How do you hold on to a protein surface that offers few charges to pair with? That is the problem at this site on an AlpA family phage regulatory protein from Mycobacteriaceae. Its helices and loops present alanines, leucines and other nonpolar groups, interspersed with polar side chains and exposed backbone. A binder has to fit that shape while making up for any hydrogen bonds to water that it displaces.

The target sequence is: MTTDLLRTKQVTLQTGIPEGTLRWWRHCNEGPPSFKLGKKTVVYPADKLALWIASNEAVSTKGAL

The binder is a nanobody, which starts as: EVQLVESGGGVVQPGGSLRLSCAASGFTDSIYMMYWYRQAAGIERELIASIFRGGLRVYVDSVKGRFTISRDNSENTMYLQMNSLRAEDTGLYYCAAAASRGPIGLGKYWGQGTLVTVSS

A model of the two together, with the target as the first chain:
């Protein structure tokens, strides 16, 4: 359905998760689902971000914060 | 210790409205997300609404346009305004939060549930 797409900084503003943590998770193939919009723009669908945080995997990640 | 306490459940007629509250206490750090789930008899809990710390809101299709999640950051209280209630909205409604747990952890916390009954 219609969902907001969030840039990394917007995810930080909405959740409080540091940008560095989000970038590290992407590097490790972890963290909230994201995809590229166009060539270089990484976006996070807001609905998938909410579900990912709700999962046990989000709350068990160490060293990421 | 984080505690979440729901209130505002009750019995209403179809088409009616209720406002649920979830009071959060014991937080020492930020709450990243707050949620409303509901559970009908014999069914697993389903996530129905989410609100980010920053105020962005996400809903499942079955409640869009009828339910509104909101949050009062000054008192760590979350609300669910439920309008145009239907019999299928009957169930236990739980609030939940994803928040910091200690210096390095993240925890998910649950309330006890508040009952909503929609009957004619």
């Amino acid at each position: 359905m219609t969902t907001d797409l969030l840039r990394t900084k917007q995810v930080t503003l909405q959740t409080g998760i540091p940008e560095g943590t989000l970038r590290w998770w992407r590097h490790c193939n972890e963290g909230p689902p994201s995809f590229k919009l166009g060539k270089k723009t990484v976006v996070y669908p807001a609905d998938k971000l909410a579900l990912w945080i709700a999962s046990n995997e989000a709350v068990s990640t160490k060293g990421a914060l | 210790e984080v505690q979440l306490v729901e209130s505002g459940g009750g019995v209403v007629q179809p088409g009616g409205s209720l406002r649920l509250s979830c009071a959060a206490s014991g937080f020492t750090d930020s709450i990243y997300m707050m949620y409303w789930y509901r559970q009908a008899a014999g069914i697993e809990r389903e996530l129905i609404a989410s609100i980010f710390r920053g105020g962005l809101r996400v809903y499942v299709d079955s409640v869009k346009g009828r339910f509104t999640i909101s949050r009062d950051n000054s008192e760590n209280t979350m609300y669910l305004q439920m309008n145009s209630l239907r019999a299928e909205d009957t169930g236990l409604y739980y609030c939940a939060a994803a928040a910091s747990r200690g210096p390095i952890g993240l925890g998910k916390y649950w309330g006890q549930g508040t009952l909503v009954t929609v009957s004619s």

Residues are numbered sequentially along each chain, not by an antibody scheme. Every structure here, and every rise or fall in binding, is a computational prediction that no measurement has confirmed.

At the start, the nanobody's CDR2 loop makes a run of backbone hydrogen bonds to target Q14. CDR1 rests on target T15, G16, A50, I53 and A54, while CDR3 reaches target A54 and V59. Each step makes one change to the incumbent, the best design so far, and is judged against it.

What happens with L56N, which puts an amide in place of a CDR2 leucine? Computed binding goes down. Binder L56 lies against target D4, L6 and Q14, and its backbone hydrogen-bonds to Q14. The asparagine variant has no reliable pose, so its contacts are unknown. The two side chains are similar in size, which suggests that the loss of nonpolar surface is to blame.

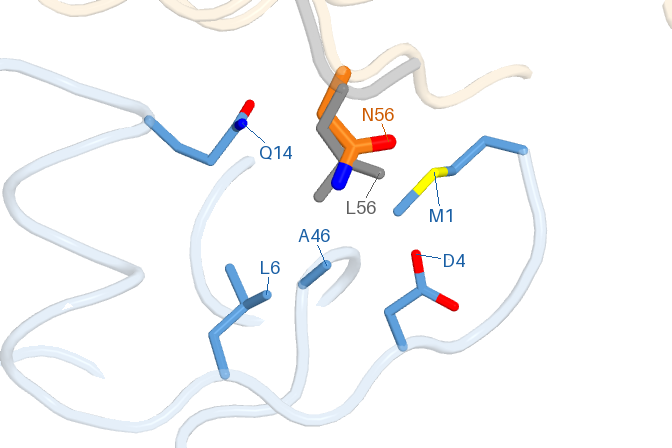
L56N near target D4, L6, Q14 and A46, with the old side chain in gray, the new one in orange and the target's residues in blue. These views use one predicted model apiece and draw its polar contacts as dashes; only those that persist from model to model count as bonds in the text.

How does G54T fare, two residues earlier in the same loop? It sends computed binding down. Binder G54 makes a backbone-to-backbone hydrogen bond with target Q14. A branched threonine could alter the turn that positions this bond, but the variant cannot be placed with enough certainty to tell.

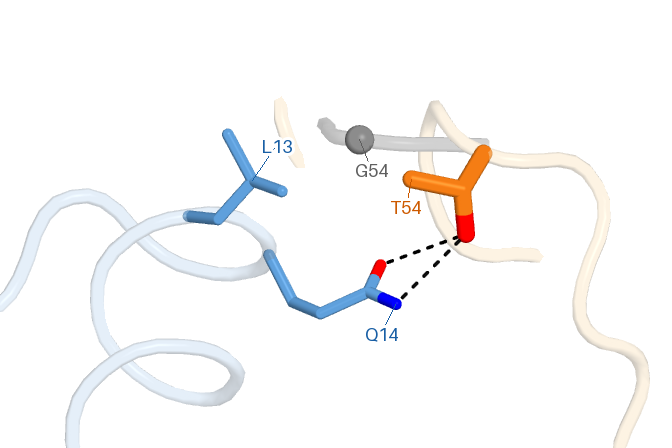
G54T beside target L13 and Q14.

What about the smaller serine, G54S? Again, computed binding goes down. The pose is uncertain here too, leaving the fate of the bond to target Q14 open. Serine has no branch, so branching alone cannot account for both results, and the hydroxyl it shares with threonine is another candidate.

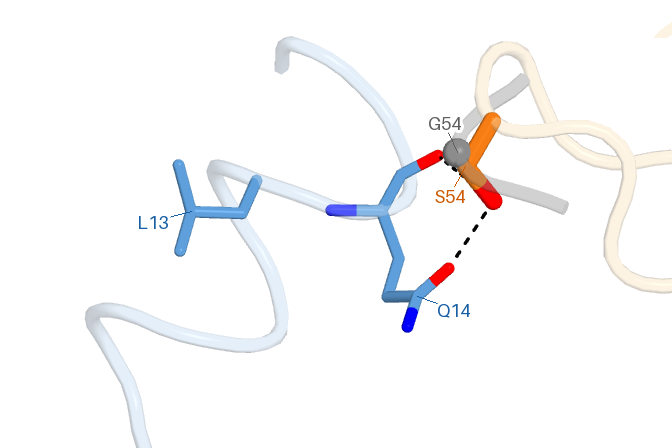
G54S with target L13 and Q14.

What does G55Y do at the neighboring glycine? Computed binding goes down sharply. Binder G55 hydrogen-bonds to target Q14 through its backbone, and with tyrosine there, no trustworthy arrangement of the complex emerges. The ring may crowd the site, or the turn may need backbone angles that come easily only to glycine.

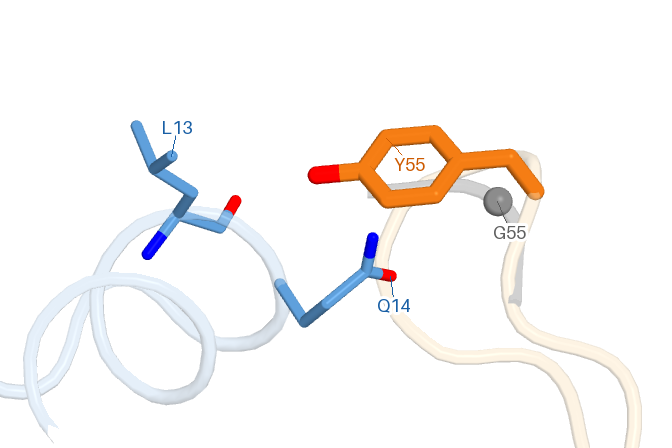
G55Y laid onto the earlier design's pose, near target L13 and Q14.

How much does one added hydroxyl matter in F52Y? Enough that computed binding goes down. Binder F52, also in CDR2, sits among target Q14, T15, L49 and A50, bridging two helices. The tyrosine's contacts cannot be read with confidence, but burying a hydroxyl without a partner is generally costly and could be the trouble here.

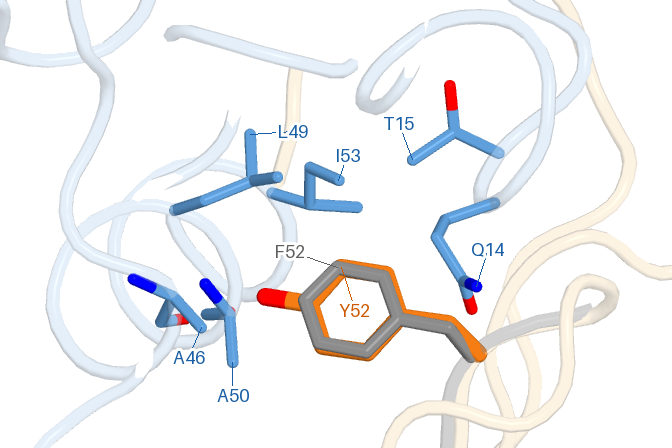
F52Y laid onto the earlier design's pose, among target Q14, T15, A46, L49, A50 and I53.

And if the ring gives way to a short side chain, as in F52T? Computed binding goes down, and the model settles on no dependable pose. Threonine probably cannot span the same two helices. Taken together, the two changes suggest that this spot prefers a large, wholly nonpolar side chain.

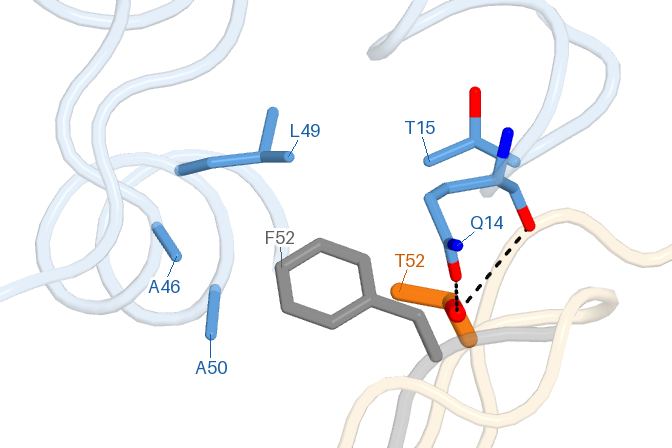
F52T among target Q14, T15, A46, L49 and A50.

What comes of removing a CDR2 charge with R53L? Computed binding holds about level, and the change is not kept. Binder R53 engages target Q14 backbone to backbone, a bond that leucine also makes, which may explain the tolerance. Leucine adds a contact with target T15, and binder K108 now meets target E57, with no clear net benefit.

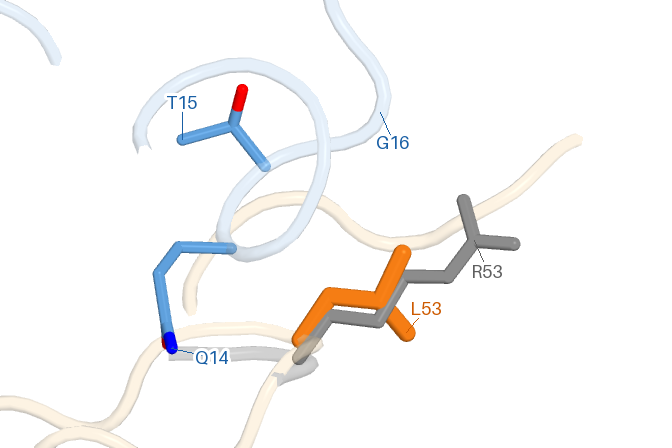
R53L next to target Q14, T15 and G16.

Back at binder position 54, how does G54L compare? Computed binding is essentially unchanged, so glycine stays. Where glycine offers only backbone, leucine lies against target L13 and Q14 and still makes a backbone hydrogen bond to Q14, although binder L56 loses its own. The position evidently has room for a side chain. Perhaps leaving glycine carries a cost that leucine repays through nonpolar contact, while serine and threonine cannot.

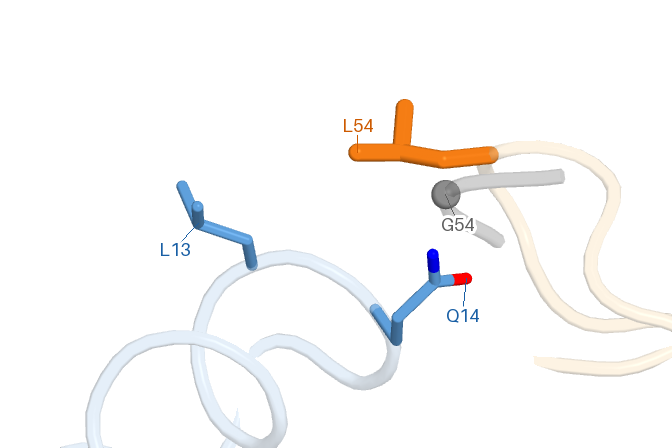
G54L alongside target L13 and Q14.

What is the effect of V58R, which brings a positive charge near an acidic residue? Computed binding goes down, and the starting design remains the incumbent. Binder V58, in CDR2, touches target A46 and D47. A salt bridge to D47 looks plausible on paper, but there is no reliable pose to support one. The long arginine may simply fit poorly where a compact valine sits.

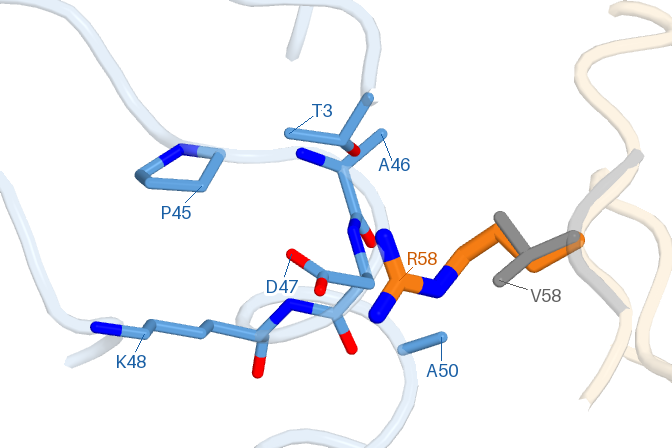
V58R laid onto the earlier design's pose, near target P45, A46, D47, K48 and A50.

Over in CDR3, what does K108H bring? Computed binding goes up by a wide margin, and this variant becomes the incumbent. Binder K108 rests on target A54 and hydrogen-bonds to its backbone. Histidine bonds to the backbone of target I53 instead, and lies against both A54 and V59. Elsewhere, binder M33 gains a contact with target A54 and framework L47 gains one with target L51, while binder Y35 loses its hydrogen bond to target A54. A compact ring that can both pack and hydrogen-bond seems to suit this uncharged patch better than a flexible, charged lysine.

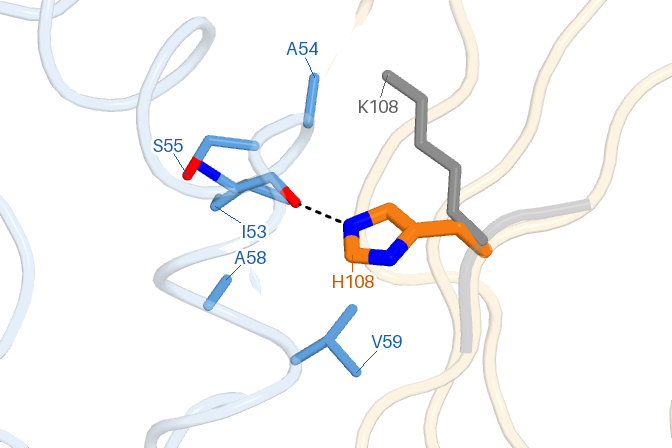
K108H among target I53, A54, S55, A58 and V59.

With H108 in place, what follows from stripping a CDR3 side chain with I104G? Computed binding hardly moves, and the incumbent stands. Binder I104 has no consistent contact with the target, and glycine only grazes target W25. There is apparently little for this side chain to lose.

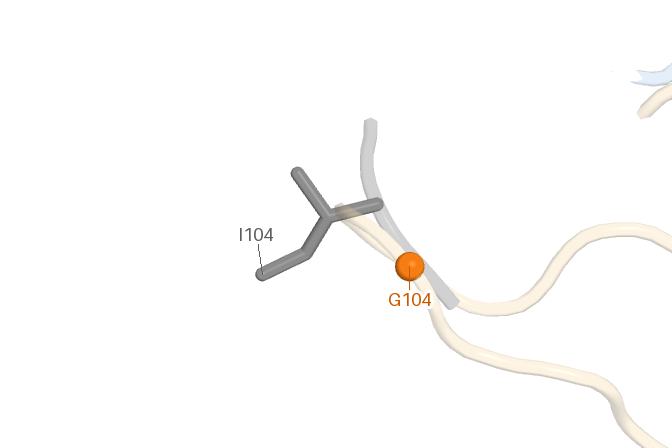
I104G with the old binder laid onto the new pose and no target residue close enough to be drawn.

How does the site respond to Y32I in CDR1? Computed binding goes up, and the change joins K108H in the incumbent. Before the swap, binder Y32 lies across target T15, G16 and I17. Isoleucine keeps T15 and trades the two loop residues for target I53, on a helix. The gain plausibly comes from seating one aliphatic side chain against another.

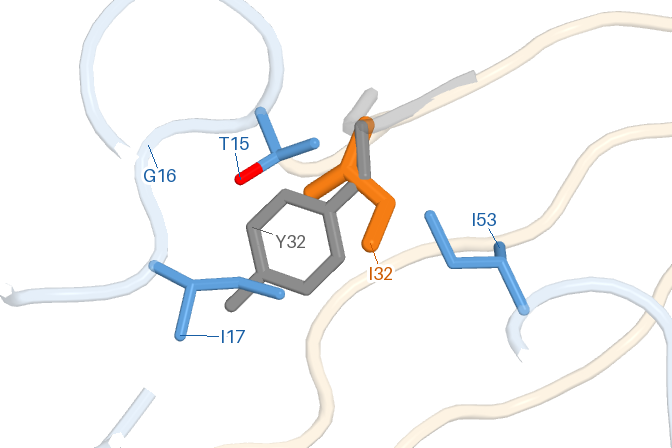
Y32I near target T15, G16, I17 and I53.

What happens when P103Y replaces a CDR3 proline with an aromatic residue? Up goes computed binding, making Y32I/P103Y/K108H the incumbent. Binder P103 only brushes target G63 and A64, whereas tyrosine settles onto G63, whose lack of a side chain leaves the backbone accessible. The backbone of binder I104 also gains a hydrogen bond to target K62, and binder L106 reaches target A58. Both the new ring and the release of proline's constraint could help, and this step does not separate them.

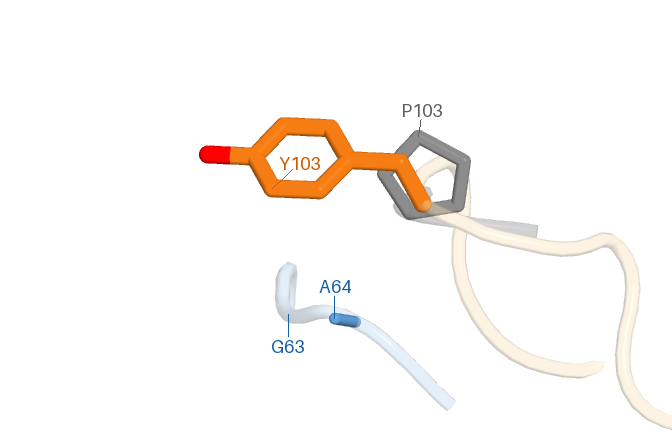
P103Y beside target G63 and A64.

On this background, what does an acid in CDR2 do, as in L56D? Computed binding goes down steeply. Aspartate keeps the leucine's contact and backbone hydrogen bond with target Q14 but loses target L6. Further off, the hydrogen bonds from binder K64 to target T2 and from binder I104 to target K62 disappear, as does the contact of binder H108 with target S55, though binder M33 picks up target A54. As with asparagine, lost nonpolar packing is a likely cause, and a negative charge near target D4 may add to the cost.

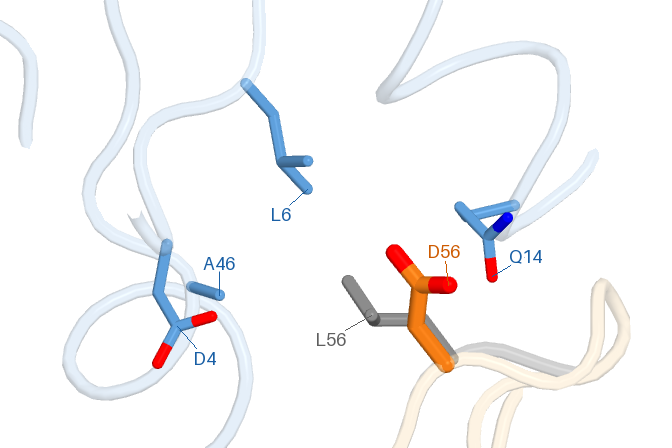
L56D with target D4, L6, Q14 and A46.

What about a small polar residue in CDR1, with I32S? This takes computed binding down. Binder I32 touches target T15 and I53, while serine keeps T15, adds a hydrogen bond to its backbone and no longer reaches I53. The bonds from binder K64 to target T2 and from binder I104 to target K62 also go. The new hydrogen bond apparently does not cover these losses.

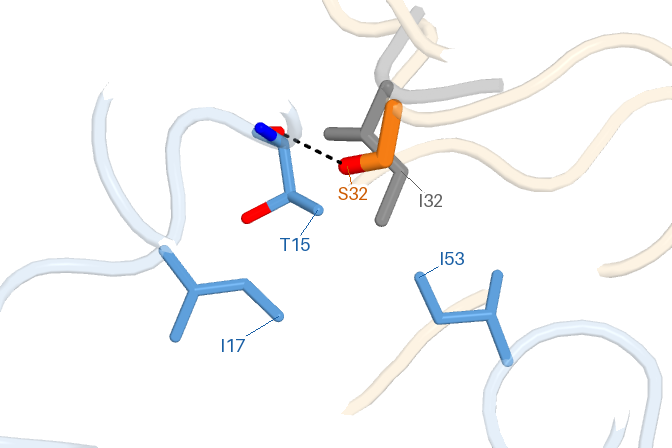
I32S near target T15, I17 and I53.

And I32T, which keeps isoleucine's branching? Computed binding goes down, so isoleucine stays. Threonine still touches target T15 and I53, which means the local contacts alone do not explain the result. Elsewhere, binder M33 gains target A54 and binder I104 loses its bond to target K62. A smaller, more polar side chain may bury less nonpolar surface against the same neighbors.

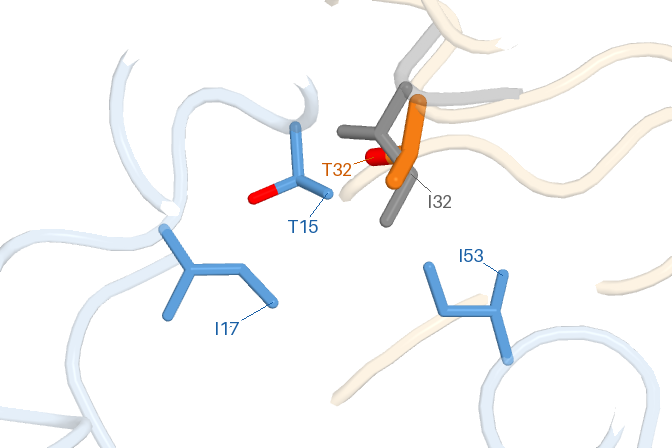
I32T with target T15, I17 and I53.

The best design overall is Y32I/P103Y/K108H, with a confidently predicted interface and computed binding far above that of the start.

Its sequence is: EVQLVESGGGVVQPGGSLRLSCAASGFTDSIIMMYWYRQAAGIERELIASIFRGGLRVYVDSVKGRFTISRDNSENTMYLQMNSLRAEDTGLYYCAAAASRGYIGLGHYWGQGTLVTVSS

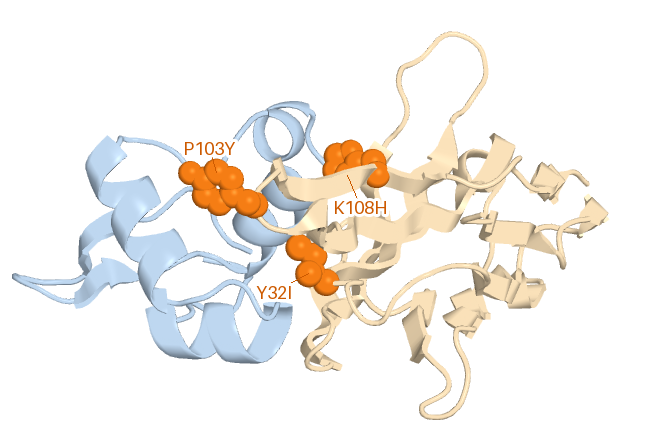
The whole final complex, with the target in pale blue, the binder in pale orange and the side chains of Y32I/P103Y/K108H as orange spheres.

So what does this target want from a binder? The predictions favor a CDR2 whose backbone, from position 53 to 56, hydrogen-bonds to target Q14, with nonpolar side chains around it. These are binder F52 between the helices, L56 against target L6, and a compact V58 against target A46 and D47. Glycine is the safe choice at binder 54 and 55, though leucine is tolerated at 53 and 54.

Along the target's helical face from A50 to V59, the predictions favor mostly uncharged packing. An aliphatic isoleucine at binder 32 links target T15 to I53, with binder M33, Y35, L47 and L106 covering more of that face. Histidine at binder 108, the largest computed gain, combines packing with a hydrogen bond to the target's backbone. At the target's tail, tyrosine at binder 103 is favored over proline, and binder 104 takes part through its backbone.

The predictions argue against polar replacements at binder 32, 52 and 56, above all aspartate at 56, and against serine or threonine at 54, a bulky ring at 55 and arginine at 58.